Q: A loop glutamate sits beside a patch of hydrophobic side chains on the target, a CENP-V/GFA domain-containing protein from Gammaproteobacteria. The binder is an antibody Fv.

Target sequence: MENKTTGGCLCGQFRFETSSELIAPHFCHCGDCRKLYGAVGAGFVVLEDQTSMTGDLSIYETNGDSGNRKQHLFCGVCGTPVGERVDAYPGTLVFTPGTLDNPEAFVPEAHFWVSKKAPWTRLDDSLSQLDTQPEG

Starting Fv: VH: EVQLVQSGAEVKKPGASVKVSCKASGYIFIAHQIHWVRQAPGQGLEWIGGIQILFAWTFYRRKFQGRVTMTADTSTSTVYMELSSLRSEDTAVYYCARGLNYRHPALAYWGQGTLVTVSS VL: DVQVTQSPSSLSASVGDRVTITCRSSQSLVGFYDKNRLSWYLHKPGKAPQLLIYEASNRASGVPDRFSGSGSGTDFTLTISSLQPEDFATYYCQQYLYQPYTFGQGTKVEIK

Backbone model:
Amino acid sequence: MENKTTGGCLCGQFRFETSSELIAPHFCHCGDCRKLYGAVGAGFVVLEDQTSMTGDLSIYETNGDSGNRKQHLFCGVCGTPVGERVDAYPGTLVFTPGTLDNPEAFVPEAHFWVSKKAPWTRLDDSLSQLDTQPEG
Amino acid sequence: EVQLVQSGAEVKKPGASVKVSCKASGYIFIAHQIHWVRQAPGQGLEWIGGIQILFAWTFYRRKFQGRVTMTADTSTSTVYMELSSLRSEDTAVYYCARGLNYRHPALAYWGQGTLVTVSS
Amino acid sequence: DVQVTQSPSSLSASVGDRVTITCRSSQSLVGFYDKNRLSWYLHKPGKAPQLLIYEASNRASGVPDRFSGSGSGTDFTLTISSLQPEDFATYYCQQYLYQPYTFGQGTKVEIK
């Protein structure tokens, strides 16, 4: 009996399930995330080799503020922003917590890019706050 | 199955630095934070800070800011805590610890502890 | 910083006694999903701390059911329903909602 996390887009044509831990769950306040996700970005990381997916995702490519190439993944049918693949972290996928069937699986640890935060959002002061995204 | 094994005891003089290692096994190293806690003789437990391994971000208690550095080596699954400008009050047993899981980060897995003695 | 204060700082008890230890936080510890971010640890000299209770009331794996936690918000209690010889130790609460995460000062449970 496997303990798996499941989710998908609004219309249901894209689905995933994963046995991965939800790694480094976070919010992101950068301008790209604000535009891509409508208010604030949020994500968690899973190991790609522990994750299965069905359906199709469309891709929009950018270079992040750190210079790494990012693929922003979204449902081409309903527009749901699903997540990212980032060249800096091979073998991983980022999913948005909005895709989770059980939203309580998302327990955020940090705010990234608080220096870019919109004035109408509030930070949860129980979380780590980073002016930018951390570099290894 | 989850194990955290720390480096051995150290004796240091005031003003020196110490670097304690914590080798992790039995789980996916990048998936969890490692925290450091110390206990000075006759004192309670004191949280020092921690590191998120995948993104390598660190968070330190303010009293240690500027004197503590935490790093990780993913090739050896090892976290290091370096404390500089040592004082006699830094004499303590230093523990590394990992949370239960990503939803419940209470410190469930602990290293055996490393005694650091600072004596003039 | 969020302070957590334990009471009593020490106590003497006999095997079989019911023991209660309280932990009071300077701020509410209710975090995401209304979960109290309060844990309890047992610590013996020469050994690593052992997690007993997380989220105020959940027993960690392998912890006997004589240990129970209760409380919410700012007031928390650890109860040992029938003290055993291996339970003579120092007990700590810890809040893990706000950094820096802070431990209580400890409660030493000694043999009477």

How do the two meet?

A: All structures here are models, and every effect on binding is predicted from them rather than measured. Numbering runs sequentially along each chain. That glutamate, target Glu109, hydrogen-bonds to heavy Gln33. CDR-H2 covers the patch, which includes target Ala24, Val45, Tyr89, Phe112 and Pro134, while CDR-L1 lies along the target loop from Pro103 to Pro108.

Q: Heavy Gln52, in CDR-H2, rests against target Ala24. What does Gln52Trp do?

A: Computed binding goes down sharply. No reliable pose emerges, so the reason is an inference: the indole is probably too bulky for the space beside target Ala24.

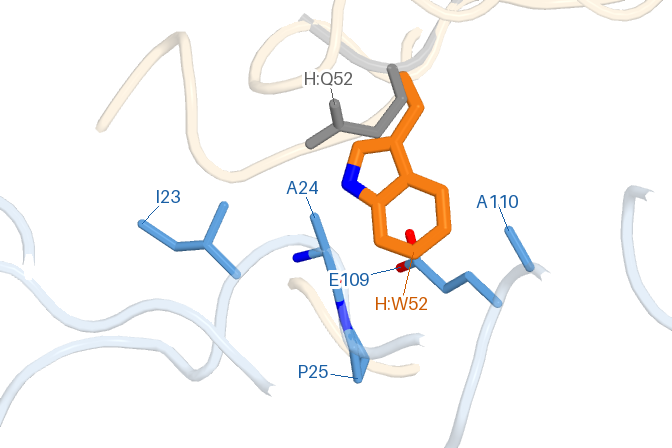
Heavy Gln52Trp laid onto the starting pose near target Ala24 and Glu109, with the old side chain gray, the new one orange and target residues blue. Throughout, dashed lines are the polar contacts of just the one model drawn; only those that persist from model to model count as bonds in the text.

Q: What about heavy Leu54Met/Phe55Tyr/Arg103Met with light Leu97Ser? Heavy Leu54 and Phe55 share target Val45 and Tyr89, heavy Arg103 grazes target Thr5, and light Leu97 meets target Ser126.

A: The predicted effect is strongly negative, and the mutant cannot be placed with confidence. Disturbed hydrophobic packing is plausible, but no single substitution can be blamed.

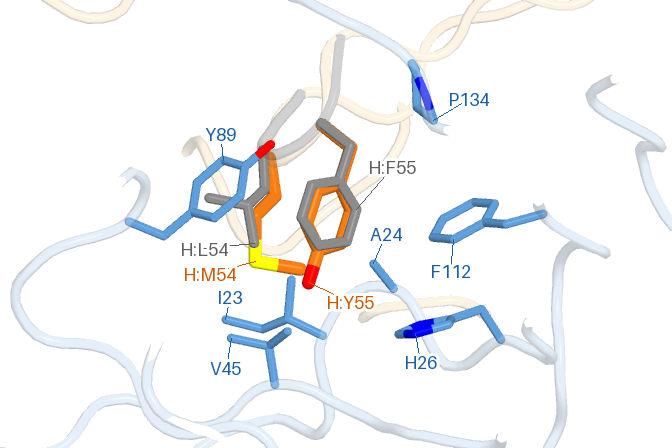
Heavy Leu54Met/Phe55Tyr laid onto the starting pose among target Val45, Tyr89 and Phe112.

Q: Light Tyr33, in CDR-L1, hydrogen-bonds to the backbone of target Pro103 and Phe106 and leans on Glu104. How does Tyr33Arg fare?

A: Computed binding goes far down, leaving no dependable pose. Despite the nearby glutamate, flexible arginine probably cannot replace a rigid ring that holds a hydroxyl against the target backbone.

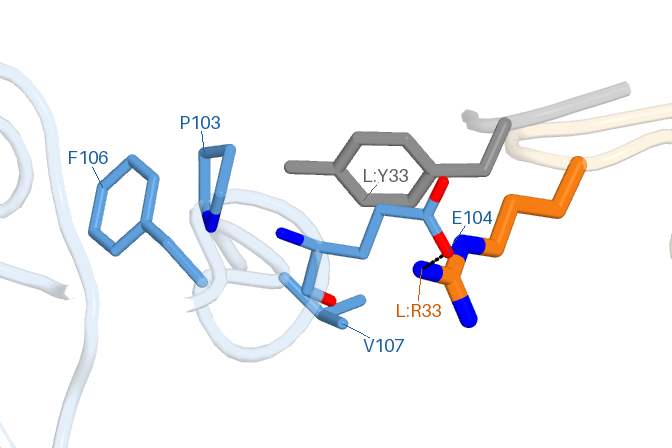
Light Tyr33Arg beside target Pro103, Glu104 and Phe106.

Q: Heavy Arg103, in CDR-H3, only brushes target Thr5. What happens with Arg103Leu?

A: The predicted effect is large and negative, and the pose is uncertain. So faint a contact does not explain this, though the positive charge may suit a site with several acidic residues.

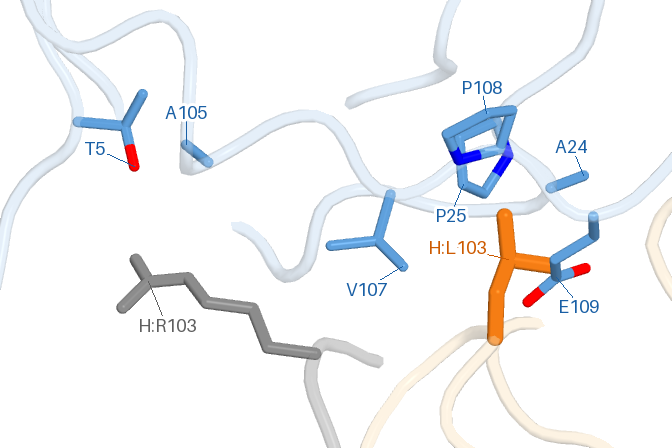
Heavy Arg103Leu laid onto the starting pose near target Thr5, Ala105, Val107 and Glu109.

Q: Take heavy Leu54Phe/Trp57Tyr/Asn101Thr with light Phe32Gly. Heavy Leu54 and Trp57 cover the hydrophobic patch, heavy Asn101 hardly reaches target Glu21, and light Phe32 lies on target Pro108 and Leu127. What follows?

A: Computed binding goes down, and the Fv sits differently. Heavy Phe54 reaches target His26 and Phe112, and heavy Thr101 hydrogen-bonds to target Glu21. However, heavy Tyr57 touches only target Ser128, and light Gly32 has no stable partner. The lost packing may outweigh the gains.

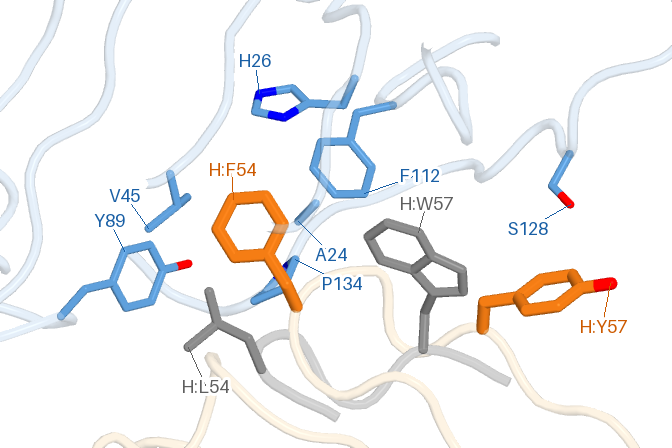
Heavy Leu54Phe/Trp57Tyr with target His26, Tyr89, Phe112 and Ser128.

Q: And heavy Gln33Arg/Gln52Phe/Phe55Tyr with light Phe32Tyr? In that order, the old residues meet target Glu109, Ala24, the hydrophobic patch and Pro108.

A: Computed binding goes down steeply, with no trustworthy pose. Crowding by the larger heavy-chain residues is possible, but their effects cannot be separated.

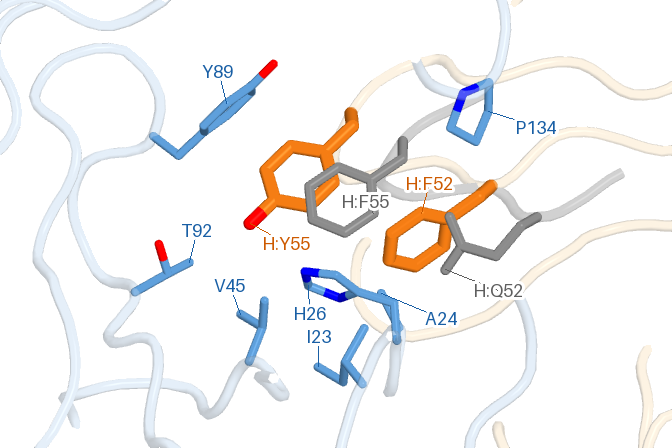
Heavy Gln52Phe/Phe55Tyr near target Ala24, His26, Val45 and Tyr89.

Q: Heavy Trp57, in CDR-H2, spans target Ala24, Ala110, Phe112, Leu130 and Pro134. What comes of Trp57Arg?

A: The predicted effect is strongly negative. The mutant finds no convincing pose, probably because this nonpolar surface suits an aromatic ring and offers little to compensate for burying a charge.

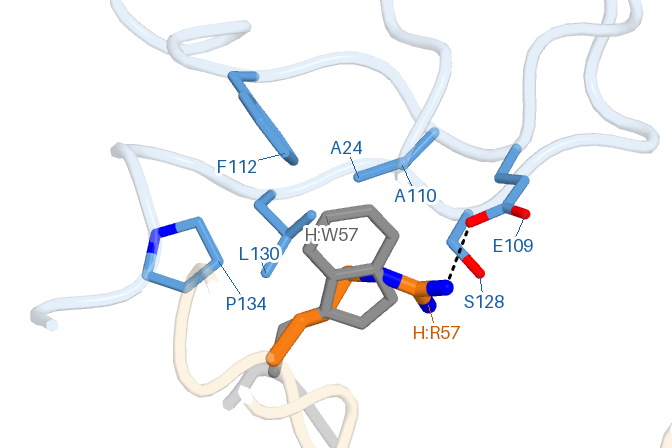
Heavy Trp57Arg with target Ala110, Phe112, Leu130 and Pro134.

Q: How about heavy Gln33His with light Tyr33Arg/Leu97Gln/Tyr98His? Heavy Gln33 bonds to target Glu109, light Tyr33 to the target backbone, and the two CDR-L3 residues touch target Ser126.

A: Computed binding goes down by a wide margin, and the pose is unresolved. Light Tyr33Arg does similar damage alone, so this says little about the other substitutions.

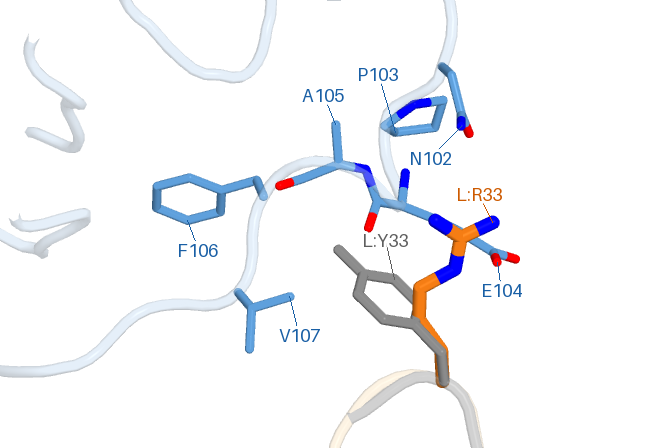
Light Tyr33Arg laid onto the starting pose along target Asn102 to Val107.

Q: Heavy Ala31, in CDR-H1, touches target Ile23, while heavy Gln52, Leu54 and Trp57 line the patch. What does heavy Ala31Ser/Gln52Asn/Leu54Phe/Trp57Tyr do?

A: The predicted effect is heavily negative, so the start remains the running best. There are no reliable contacts to explain it, though shortening heavy Gln52 is one possible cause.

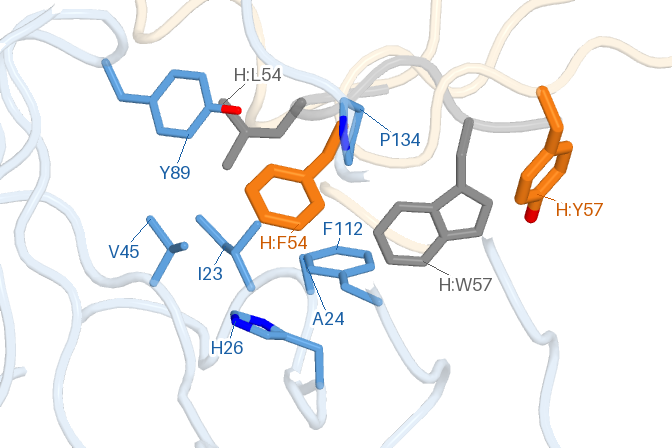
Heavy Leu54Phe/Trp57Tyr near target Ile23, Val45, Tyr89 and Phe112.

Q: Light Phe32, in CDR-L1, sits against target Pro108 and Leu127. What about Phe32Tyr alone?

A: Computed binding goes up, and this mutant becomes the running best. The ring stays on target Pro108 but leaves Leu127, so the contacts do not explain the gain. A hydroxyl may simply suit a partly exposed edge.

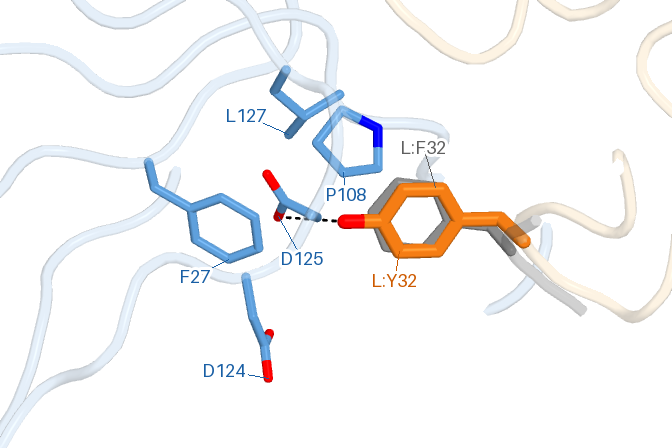
Light Phe32Tyr with target Pro108, Asp125 and Leu127.

Q: On that background, what does heavy Ala31Ser/Leu54Phe/Trp57Tyr/Tyr102Val do? Heavy Ala31 now touches target Glu21 and Ile23, heavy Leu54 and Trp57 cover the patch, and heavy Tyr102 meets target Glu21 and Leu22.

A: The predicted effect is positive, and all four substitutions join the running best. Heavy Ser31 keeps its contacts, Phe54 adds target Thr92, heavy Tyr57 gives up target Ala110, and heavy Val102 trades target Leu22 for Pro25. New hydrogen bonds link heavy Gln52 to target Glu109 and heavy Arg103 to the backbone of target Glu104.

The loops may settle better together, but no substitution earns the credit alone. Heavy Leu54Phe/Trp57Tyr also appears in two losing mutants, so its neighbours seem to matter.

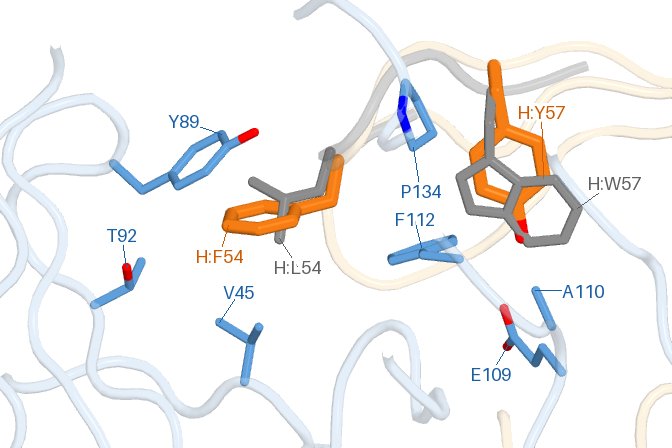
Heavy Leu54Phe/Trp57Tyr among target Val45, Tyr89, Thr92 and Phe112.

Q: With heavy Gln52 now hydrogen-bonded to target Glu109, how does Gln52Trp fare?

A: Computed binding goes down sharply here too, without a credible pose. The same result on two backgrounds suggests a tight space, and this time the glutamine's hydrogen bond is also removed.

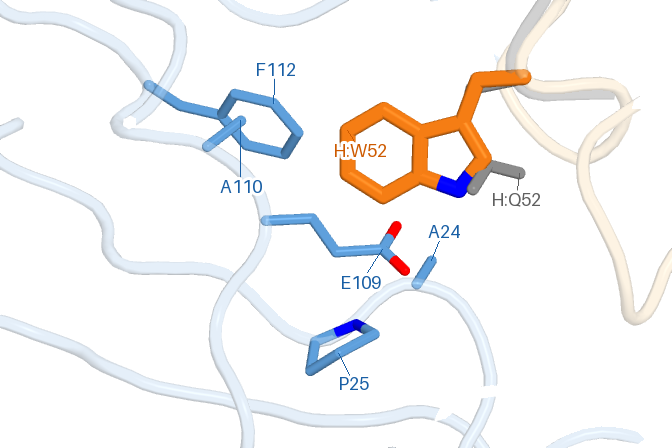
Heavy Gln52Trp beside target Ala24, Pro25 and Glu109.

Q: Heavy Gly99, in CDR-H3, makes no lasting contact with the target. What does Gly99Arg do?

A: Computed binding goes up, and the substitution is carried forward. The arginine forms a salt bridge with target Glu109, the likely source of the gain, since it supplies an opposite charge where glycine has no side chain. Heavy Tyr57 also gains a hydrogen bond to that glutamate, although heavy Arg103 loses its bond to target Glu104.

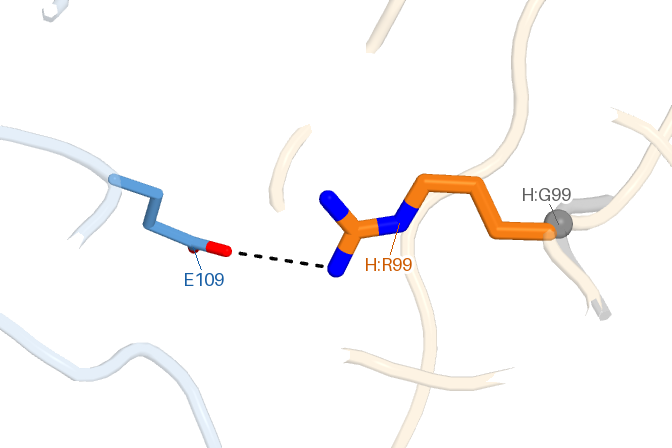
Heavy Gly99Arg with target Glu109.

Q: Consider heavy Tyr57Trp with light Tyr33Ala/Arg37Glu/Tyr98Phe. Heavy Tyr57 bonds to target Glu109, light Tyr33 holds the target backbone, light Arg37 skims target Val107, and light Tyr98 touches target Ser126. What is the result?

A: The predicted effect is strongly negative. Heavy Trp57 packs broadly but lacks the hydrogen bond, and light Ala33 keeps only a contact with target Glu104. Light Glu37 has no steady partner, while light Phe98 stays on target Ser126. The missing hydrogen bonds and the added negative charge may all contribute.

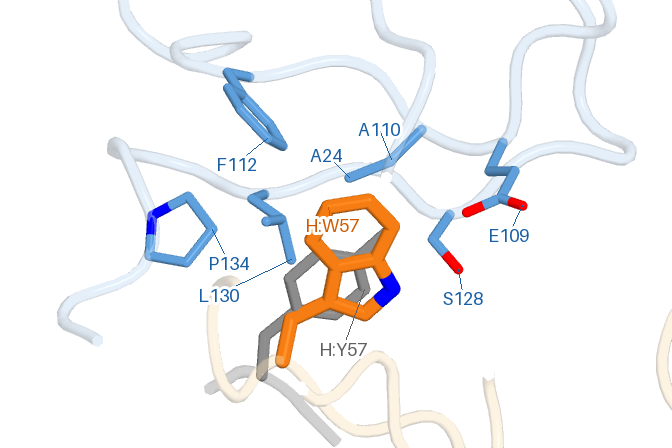
Heavy Tyr57Trp among target Glu109, Phe112, Leu130 and Pro134.

Q: Light Tyr33 bonds to the backbone of target Pro103 and Phe106 and rests on Glu104 and Val107. What happens with Tyr33Phe?

A: Computed binding goes down. The ring lies against target Pro103 and Glu104, but both hydrogen bonds disappear. Since only the hydroxyl is removed, those bonds probably account for the difference.

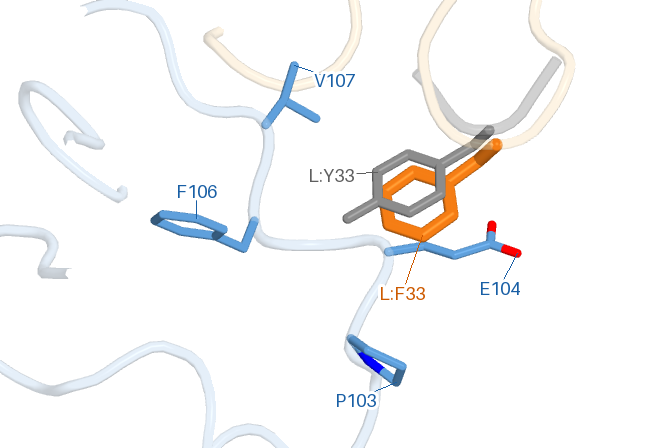
Light Tyr33Phe beside target Pro103, Glu104, Phe106 and Val107.

Q: Heavy Phe54 contacts target Ile23, Val45, Tyr89 and Thr92. How does Phe54Tyr compare?

A: Computed binding is about unchanged, and the running best keeps phenylalanine. Tyrosine retains the packing and hydrogen-bonds to target Thr92. Meanwhile, heavy Phe55 loses target Val45 and heavy Tyr57 loses its bond to target Glu109, so gains and losses may cancel.

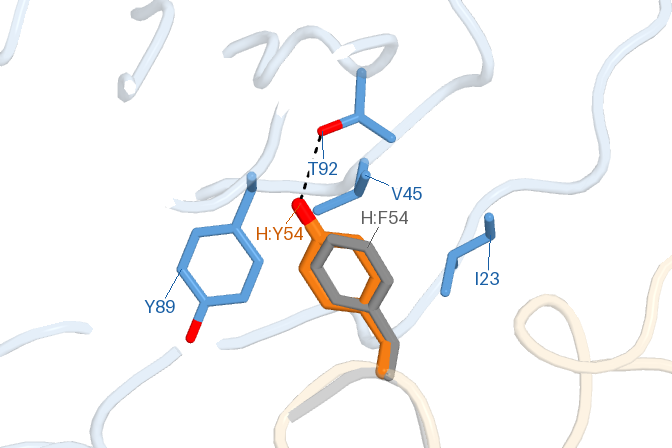
Heavy Phe54Tyr with target Ile23, Val45, Tyr89 and Thr92.

Q: And light Tyr33Asn, which puts an amide in place of the phenol bonded to target Pro103 and Phe106?

A: The predicted effect is negative. Asparagine touches target Glu104 and bonds to its backbone instead, and is probably too short to reach the original partners. Of the residues tried here, only tyrosine combines a ring with a hydrogen-bonding tip.

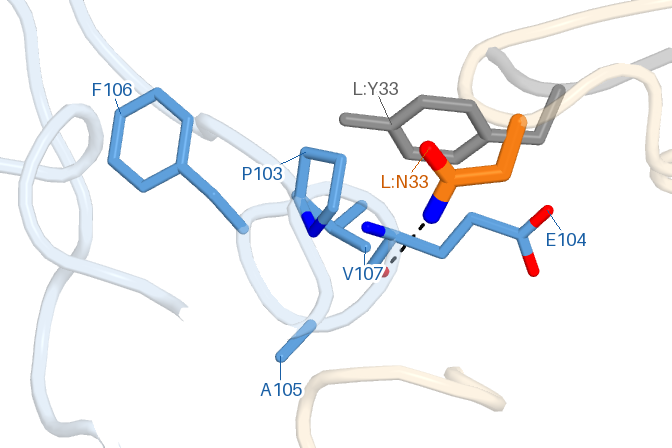
Light Tyr33Asn near target Pro103, Glu104 and Phe106.

Q: Which design comes out best overall?

A: It carries heavy Ala31Ser/Leu54Phe/Trp57Tyr/Gly99Arg/Tyr102Val and light Phe32Tyr. Its computed binding is far above that of the start, and its interface is predicted with confidence.

Final Fv: VH: EVQLVQSGAEVKKPGASVKVSCKASGYIFISHQIHWVRQAPGQGLEWIGGIQIFFAYTFYRRKFQGRVTMTADTSTSTVYMELSSLRSEDTAVYYCARRLNVRHPALAYWGQGTLVTVSS VL: DVQVTQSPSSLSASVGDRVTITCRSSQSLVGYYDKNRLSWYLHKPGKAPQLLIYEASNRASGVPDRFSGSGSGTDFTLTISSLQPEDFATYYCQQYLYQPYTFGQGTKVEIK

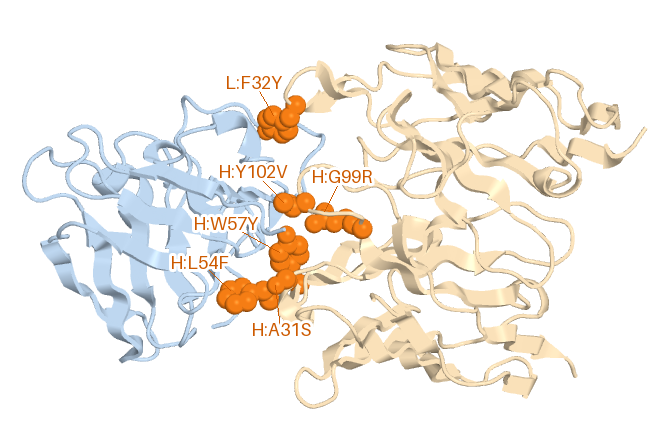
The whole final complex, with the target pale blue, the binder pale orange and side chains that differ from the start as orange spheres.

Q: What does this target want from a binder?

A: The predictions favor surrounding target Glu109 with polar partners: a salt bridge from heavy Arg99 and hydrogen bonds from heavy Gln33, Gln52 and Tyr57. Beside it, they favor aromatic rings at heavy 54, 55 and 57 over the hydrophobic patch, with phenylalanine and tyrosine about equal at 54. On the light chain, they favor tyrosine at 32, against target Pro108, and at 33, where the hydroxyl reaches the target backbone.

They argue against tryptophan at heavy 52, arginine at heavy 57, leucine in place of heavy Arg103, and every tested replacement of light Tyr33. An extra hydrogen bond does not by itself raise predicted binding, so it should be weighed against the contacts it displaces.